The target is an ABM domain-containing protein from the Bacteroidota/Chlorobiota group: MLIRIVRLTLEPARVAEFLRLFQESEDQIRAMPGCRFLELWQDADQPHVYCTHSHWDSADALNAYRRSALFGQVWPATKVLFAAPPVAFSVRPAVLPPAPGQI

The starting design is a 77-residue minibinder: SSAEEERAFRKFERGEESIDNIFMKIGLKAGTTKDKALSRAYKALYRSLHARMAKRYANDPKVQKRLAIDKADDEFF

This is the structural model for those sequences.
């Protein structure tokens, strides 16, 4: 499983446009092959800053989405709403050693 | 193409279109065309025009801000 986090800084006056675009797109993104989860987060202090949080079966599934017609329509339309460059990264659940006394 | 790049560049210089609209239109073509070779050509146009504008307007902070926002797509292509 691959977890994708994308932090978006929107023009404050264009947040409503972003929320509408996300509402229109989110079910289609969740329907992409290998997408297992999608959620939108708002920064606790900055009402114009959001994160998308998504789960993908693999890096290949995420990259297929990024090459899809859906992404090619949604991302350019979203990008014009940005006030700053987006920040994006991928992570996996960490493998933790056993806790002390649970061997 | 070279001709498409020159036309887009001149539209911005003449004030006829914004940086974000120029790159939005090219990005939509790259993302929506089903022909893989044509999609790659639009992505190449995007990157070539972006590099050209970054050099031409190196001392313009407002232009550099919009280009930095548009540049993030390079990591997604």
């Amino acid at each position: 499983m691959l977890i994708r986090i994308v932090r978006l800084t929107l023009e404050p006056a264009r947040v409503a446009e972003f929320l509408r675009l996300f509402q229109e797109s989110e079910d289609q993104i969740r329907a992409m092959p290998g997408c297992r989860f999608l959620e939108l987060w708002q920064d606790a202090d900055q009402p114009h800053v959001y994160c998308t949080h998504s789960h993908w079966d693999s890096a290949d599934a995420l990259n297929a989405y990024r090459r899809s017609a859906l992404f090619g329509q949604v991302w350019p339309a979203t990008k014009v709403l940005f006030a700053a460059p987006p920040v994006a990264f991928s992570v996996r659940p960490a493998v933790l050693p056993p806790a002390p006394g649970q061997i | 193409s070279s001709a498409e790049e020159e036309r887009a560049f001149r539209k911005f210089e003449r004030g006829e279109e914004s940086i974000d609209n120029i790159f939005m239109k090219i990005g939509l073509k790259a993302g929506t065309t089903k022909d893989k070779a044509l999609s790659r050509a639009y992505k190449a146009l995007y990157r070539s025009l972006h590099a050209r504008m970054a050099k031409r307007y190196a001392n313009d902070p407002k232009v550099q801000k919009r280009l930095a926002i548009d540049k993030a797509d390079d990591e997604f292509f």

The site spans a helical stretch of the target, R66 to V80, the following loop, F82 to P86, and nearby E11 and A88. Binder helix 2 lies against target Q73, P76 and V80, while helix 4 follows the loop and reaches target E11, W75 and K79. All structures and binding effects here are computed; none was measured in a laboratory. Each round tests a binder mutation against the reference, the best design so far.

Q: Binder L28, in helix 2, rests against target Q73 and P76. Does L28->Q favour or disfavour binding?

A: It is predicted to favour binding, and the variant becomes the reference. Glutamine keeps both contacts and adds a hydrogen bond to the Q73 backbone, which a leucine side chain cannot make and which probably explains the gain. Elsewhere, binder M24 gains target A77 and binder A72 loses target P86.

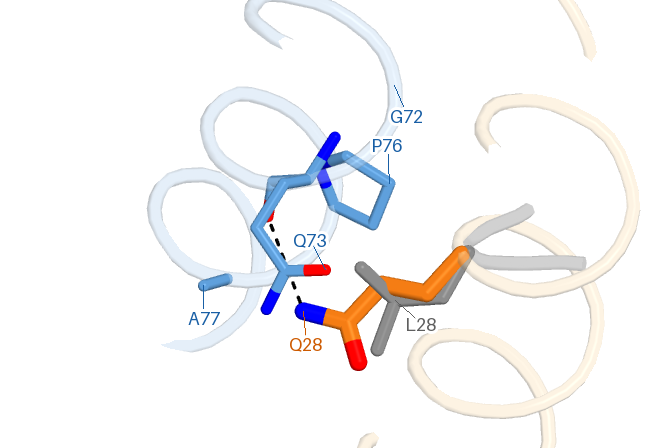
L28->Q, with the old side chain in gray, the new one in orange, and target G72, Q73, P76 and A77 in blue. Dashes in these pictures mark polar contacts in a single prediction; the text counts only contacts that most of the models share.

Q: Binder Q28 touches target P76 and hydrogen-bonds to the backbone of Q73. Does the Q28->E variant bind less well than the reference?

A: Yes, it is predicted to bind less well, with no reliable placement on the target. Glutamate has nearly the same shape but cannot donate a hydrogen bond, so it is probably a poor partner for a backbone carbonyl.

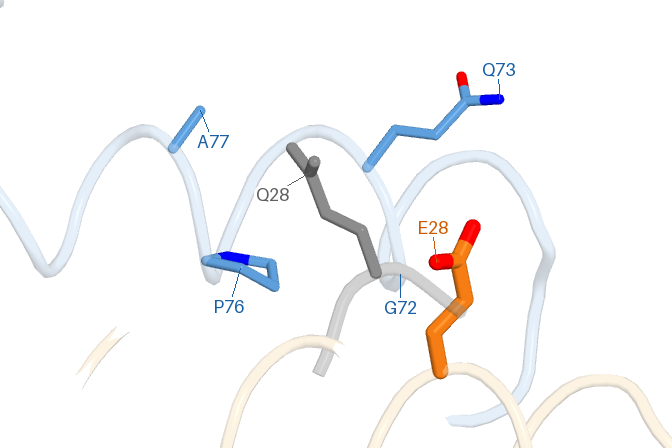
Q28->E beside target G72, Q73, P76 and A77.

Q: Binder Y46, in helix 3, hydrogen-bonds to target K79. What does Y46->W do to complex formation?

A: Complex formation is predicted to be strongly disfavoured, and the bound arrangement is uncertain. Tryptophan lacks the hydroxyl, and its larger ring may crowd the interface or the binder's own helices.

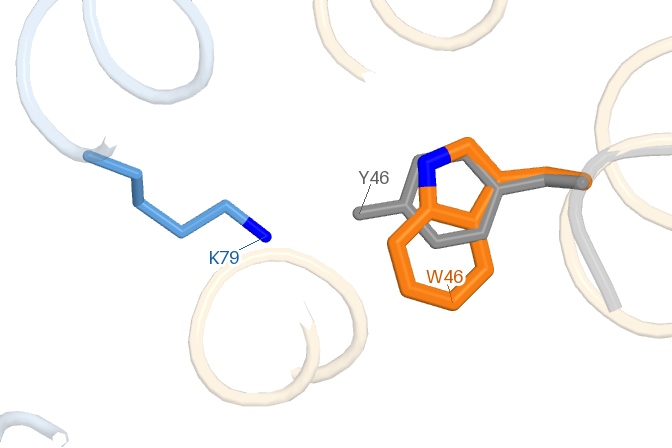
Y46->W near target K79, with the variant laid onto the earlier design's pose.

Q: Binder R66, in helix 4, forms a salt bridge with target E11 and a hydrogen bond to the backbone of target F82. Does R66->G make the binder stick better?

A: No, predicted binding is far worse, and no dependable complex emerges. Glycine has no side chain to make either link, and its flexibility may also weaken the helix.

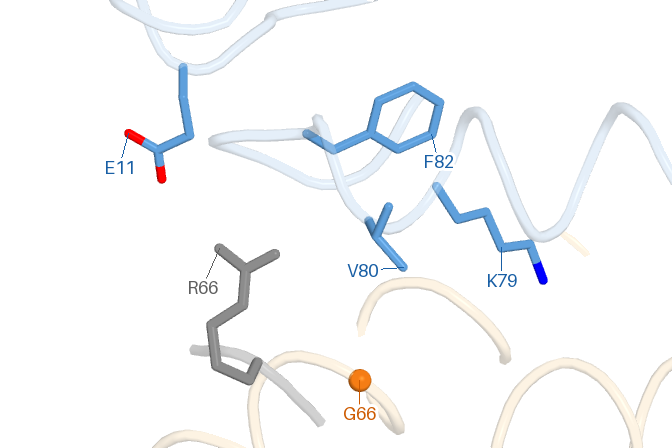
R66->G with target E11, K79, V80 and F82.

Q: Binder D20, in helix 2, sits against target V80. Is D20->Y likely to make the binder stickier?

A: No, it is predicted to be less sticky. An aromatic ring might seem a good neighbour for valine, but it may be too large here. Without a trustworthy pose, the cause stays open.

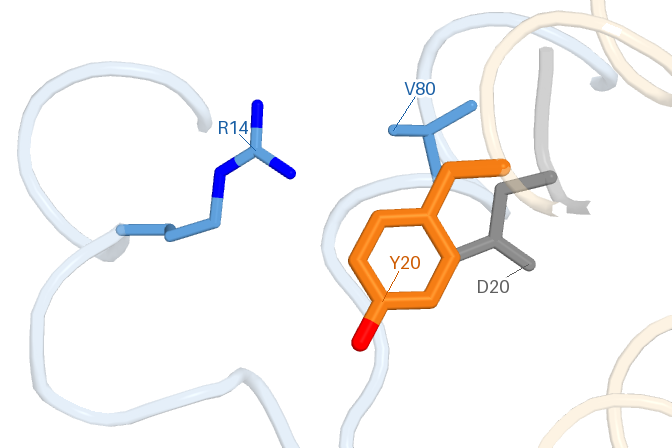
D20->Y with target R14 and V80.

Q: Binder G31, in helix 2, only grazes target R67, S68, A69 and G72. Does G31->W favour or disfavour binding?

A: It is predicted to disfavour binding. Tryptophan merely brushes target R66. Helix 4 gains contacts with target K79 and P86, but binder M24 loses target A77 and V80, and binder Q28 loses its hydrogen bond. The ring seems to prise helix 2 from its seat.

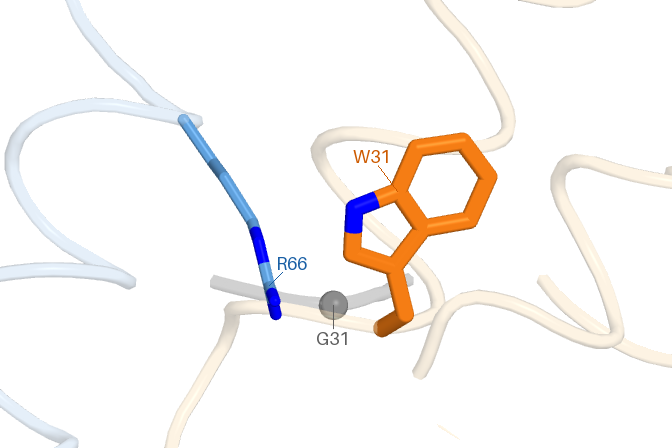
G31->W near target R66, with the old binder laid onto the new pose.

Q: G31->N puts a smaller, polar side chain at that same lightly touching position. Does this variant bind less well than the reference?

A: Yes, weaker binding is predicted. Asparagine rests on target G72, and the backbone of binder F76 gains a hydrogen bond to target R66. These added contacts do not explain the decline, though both substitutions suggest that this spot suits having no side chain.

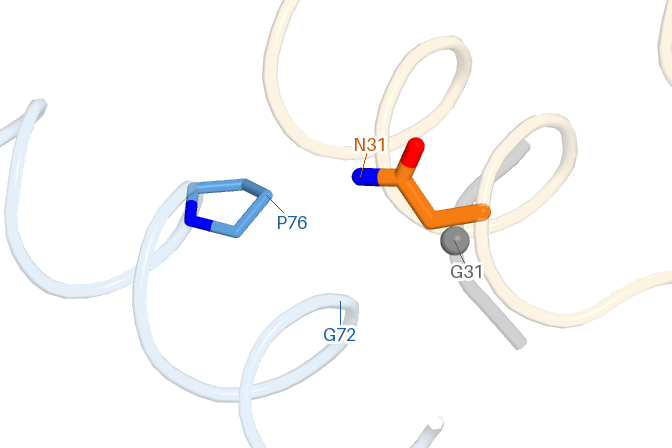
G31->N with target G72 and P76.

Q: In the reference, binder E75 in helix 4 lies at the fringe of target R4, R66 and A88. How does E75->D affect complex formation?

A: It is predicted to leave it about the same, so the reference stays. Aspartate skims target R66 and A88, and binder F77 picks up target W75. Shortening a peripheral side chain while keeping its charge probably matters little.

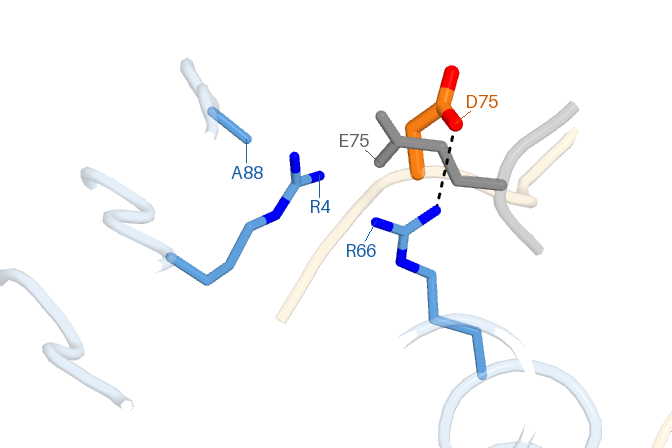
E75->D with target R4, R66 and A88.

Q: Binder I69, in helix 4, nestles among target K79, F82, A83, A84 and P85. Does I69->L make the binder stick better?

A: No, it makes predicted binding worse. Leucine keeps A83, A84 and P85 but loses K79 and F82. Both residues are hydrophobic and equal in size, so the position of the branch appears to matter.

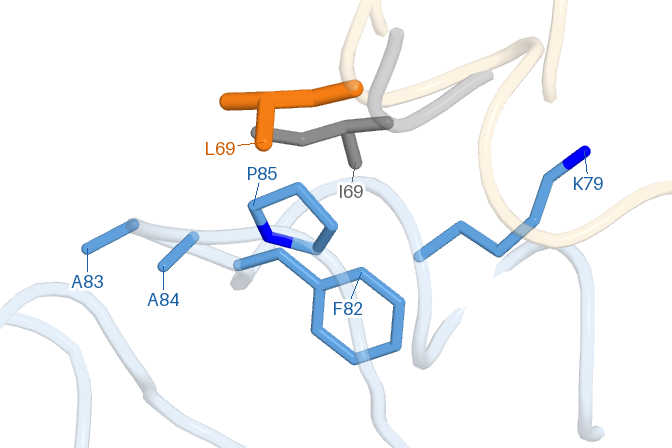
I69->L with target K79, F82, A83, A84 and P85.

Q: Binder R66 links to target E11 and the backbone of target F82. Is R66->F likely to make the binder stickier?

A: No, the computed variant is less sticky. Phenylalanine gives up both links and leans on target V80, which binder M24 loses. New salt bridges, from binder D20 to target R14 and binder D70 to target K79, apparently cannot make up for arginine's polar contacts.

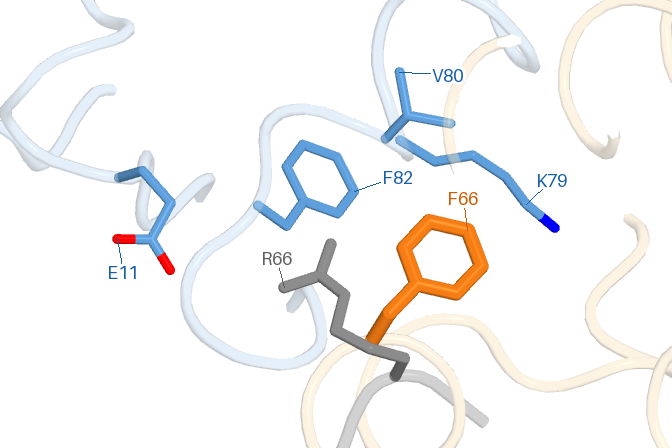
R66->F with target E11, K79, V80 and F82.

Q: Binder G27, in helix 2, scarcely reaches target G72 and P76. Does G27->S favour or disfavour binding?

A: It is predicted to favour binding, and S27 joins Q28 in the reference. Serine settles against P76, plausibly filling a small gap and steadying the helix. Binder K65 gains a hydrogen bond to the backbone of target A83. Binder Y46 loses its bond to target K79, which suggests that Y46->W cost more than that bond alone.

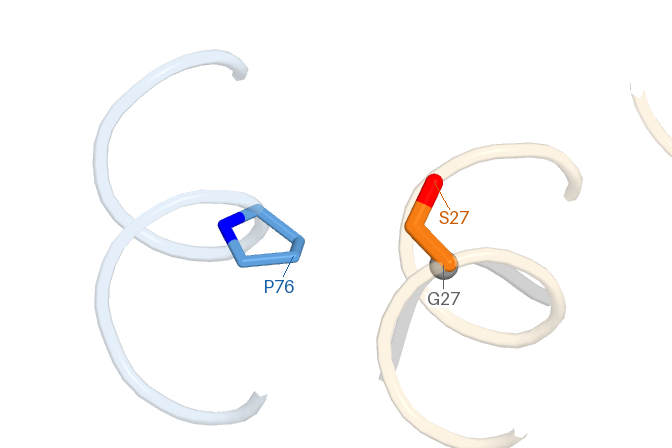
G27->S beside target P76.

Q: Binder Q28 still contacts target Q73 and P76 and bonds to the Q73 backbone. Does the Q28->R variant bind less well than the reference?

A: Yes, it is predicted to bind far less well. The binder shifts, with arginine touching target G72 and bonding to the backbone of target S68. Helix 4 gains contacts with target K79, but binder D20 and M24 lose target V80, and M24 also loses target A77. The longer, charged side chain probably pulls helix 2 out of register.

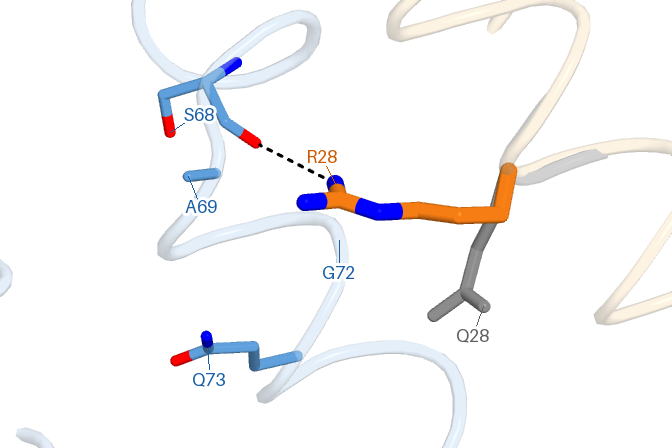
Q28->R with target S68, A69, G72 and Q73, the old binder laid onto the new pose.

Q: Binder I69 lies against the target loop from F82 to P85. What does I69->R do to complex formation?

A: Complex formation is predicted to be heavily disfavoured, with no convincing bound pose. A long, charged side chain is probably costly to bury against this nonpolar patch.

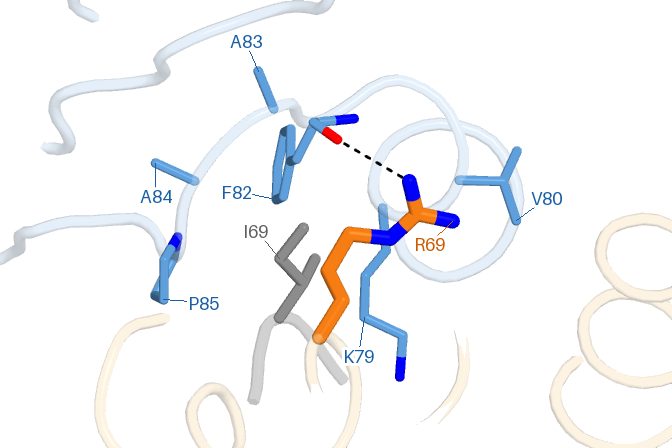
I69->R with target K79, V80 and F82 through P85.

Q: Binder S27 rests on target P76. Does S27->F make the binder stick better?

A: No, modelled binding is far worse. The binder moves, leaving phenylalanine only glancing off target R66 and F71. Binder M24 trades target A77 and V80 for F71 and W75, binder D20 loses V80, and binder T32 meets target R67. A gap that accepts serine seems too tight for a ring.

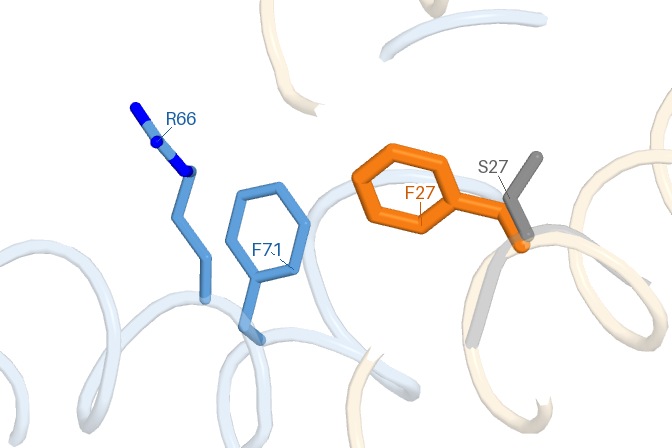
S27->F with target R66 and F71, the old binder laid onto the new pose.

Q: Binder A72, in helix 4, touches target P86 in the current reference. Is A72->L likely to make the binder stickier?

A: No, predicted binding is roughly unchanged, and alanine stays. Leucine makes no lasting contact with the target, so the touch on P86 probably contributes little.

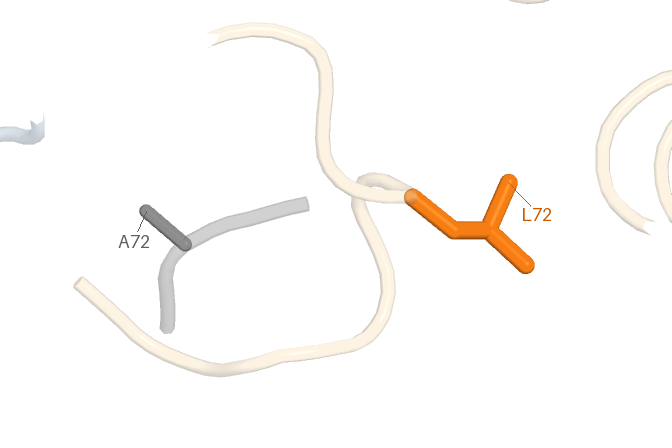
A72->L, with the old binder laid onto the new pose and no target residue close enough to draw.

Q: Binder D73, in helix 4, contacts target W75 and K79 in the starting design but only brushes target R66 in the reference. Does D73->W favour or disfavour binding?

A: It is predicted to disfavour binding strongly. Tryptophan contacts target F71, W75, P76, K79 and F82 and bonds to the W75 backbone, while binder S27 and D70 gain contacts with K79. Yet binder Q28 loses target Q73 entirely. The ring may wedge itself in at the expense of helix 2.

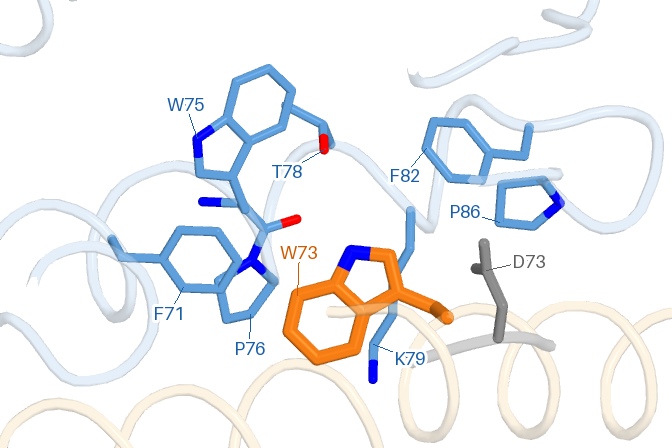
D73->W with target F71, W75, P76, K79 and F82, the old binder laid onto the new pose.

Q: Binder D70, in helix 4, holds target K79 through a salt bridge and a hydrogen bond from its own backbone. Does the D70->H variant bind less well than the reference?

A: No, it is predicted to bind better, and it becomes the reference. Histidine only skims target K79 and V80, and binder K65 loses its bond to target A83, while binder I69 regains K79. Freeing that lysine to lie against I69 may help, but the contacts do not clearly explain the gain.

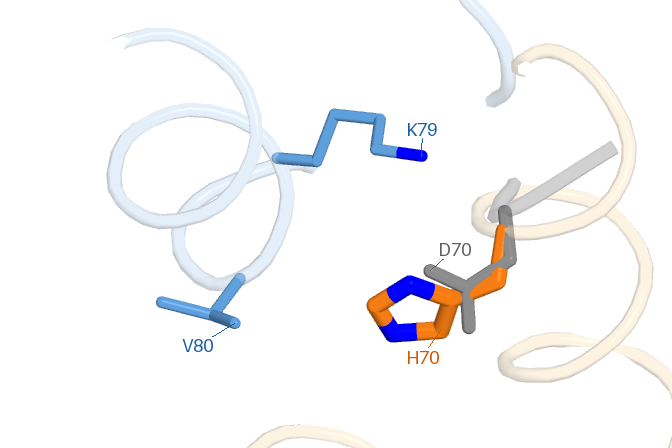
D70->H with target K79 and V80.

The best design carries G27->S, L28->Q and D70->H, and is predicted to bind far better than the start, with a confidently modelled interface: SSAEEERAFRKFERGEESIDNIFMKISQKAGTTKDKALSRAYKALYRSLHARMAKRYANDPKVQKRLAIHKADDEFF

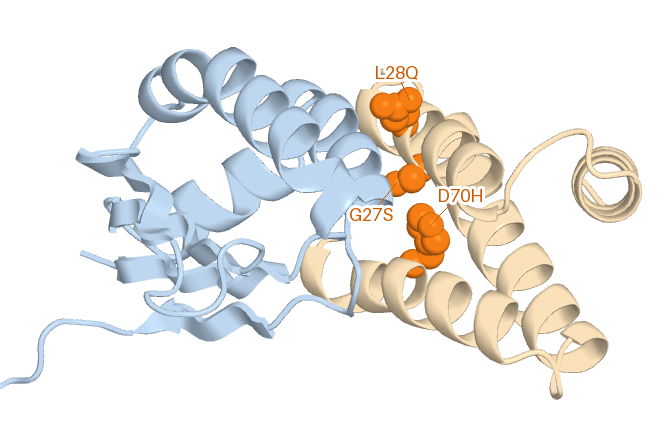
The whole final complex, with the target in pale blue, the binder in pale orange and the side chains that differ from the start as orange spheres.

The predictions favour a binder that holds two neighbouring patches. Against target G72 to V80, binder helix 2 does best with a neutral hydrogen-bond donor, glutamine, at 28, a small serine at 27 and glycine at 31, while D20, M24 and T32 complete the packing. In helix 4, they favour arginine at 66, to reach target E11 and the backbone of V80 and F82, and isoleucine at 69, to fit the nonpolar loop. Binder K65 and F76 add flanking contacts, histidine is preferred to aspartate at 70, and positions 72 and 75 tolerate the mutations tried.

The predictions argue against charge at binder positions 28 and 69, altered branching at 69, loss of the arginine at 66, and bulkier aromatic side chains at 20, 27, 31, 46 and 73. Extra contacts are not expected to help when they cost helix 2 its hold on target Q73 or V80.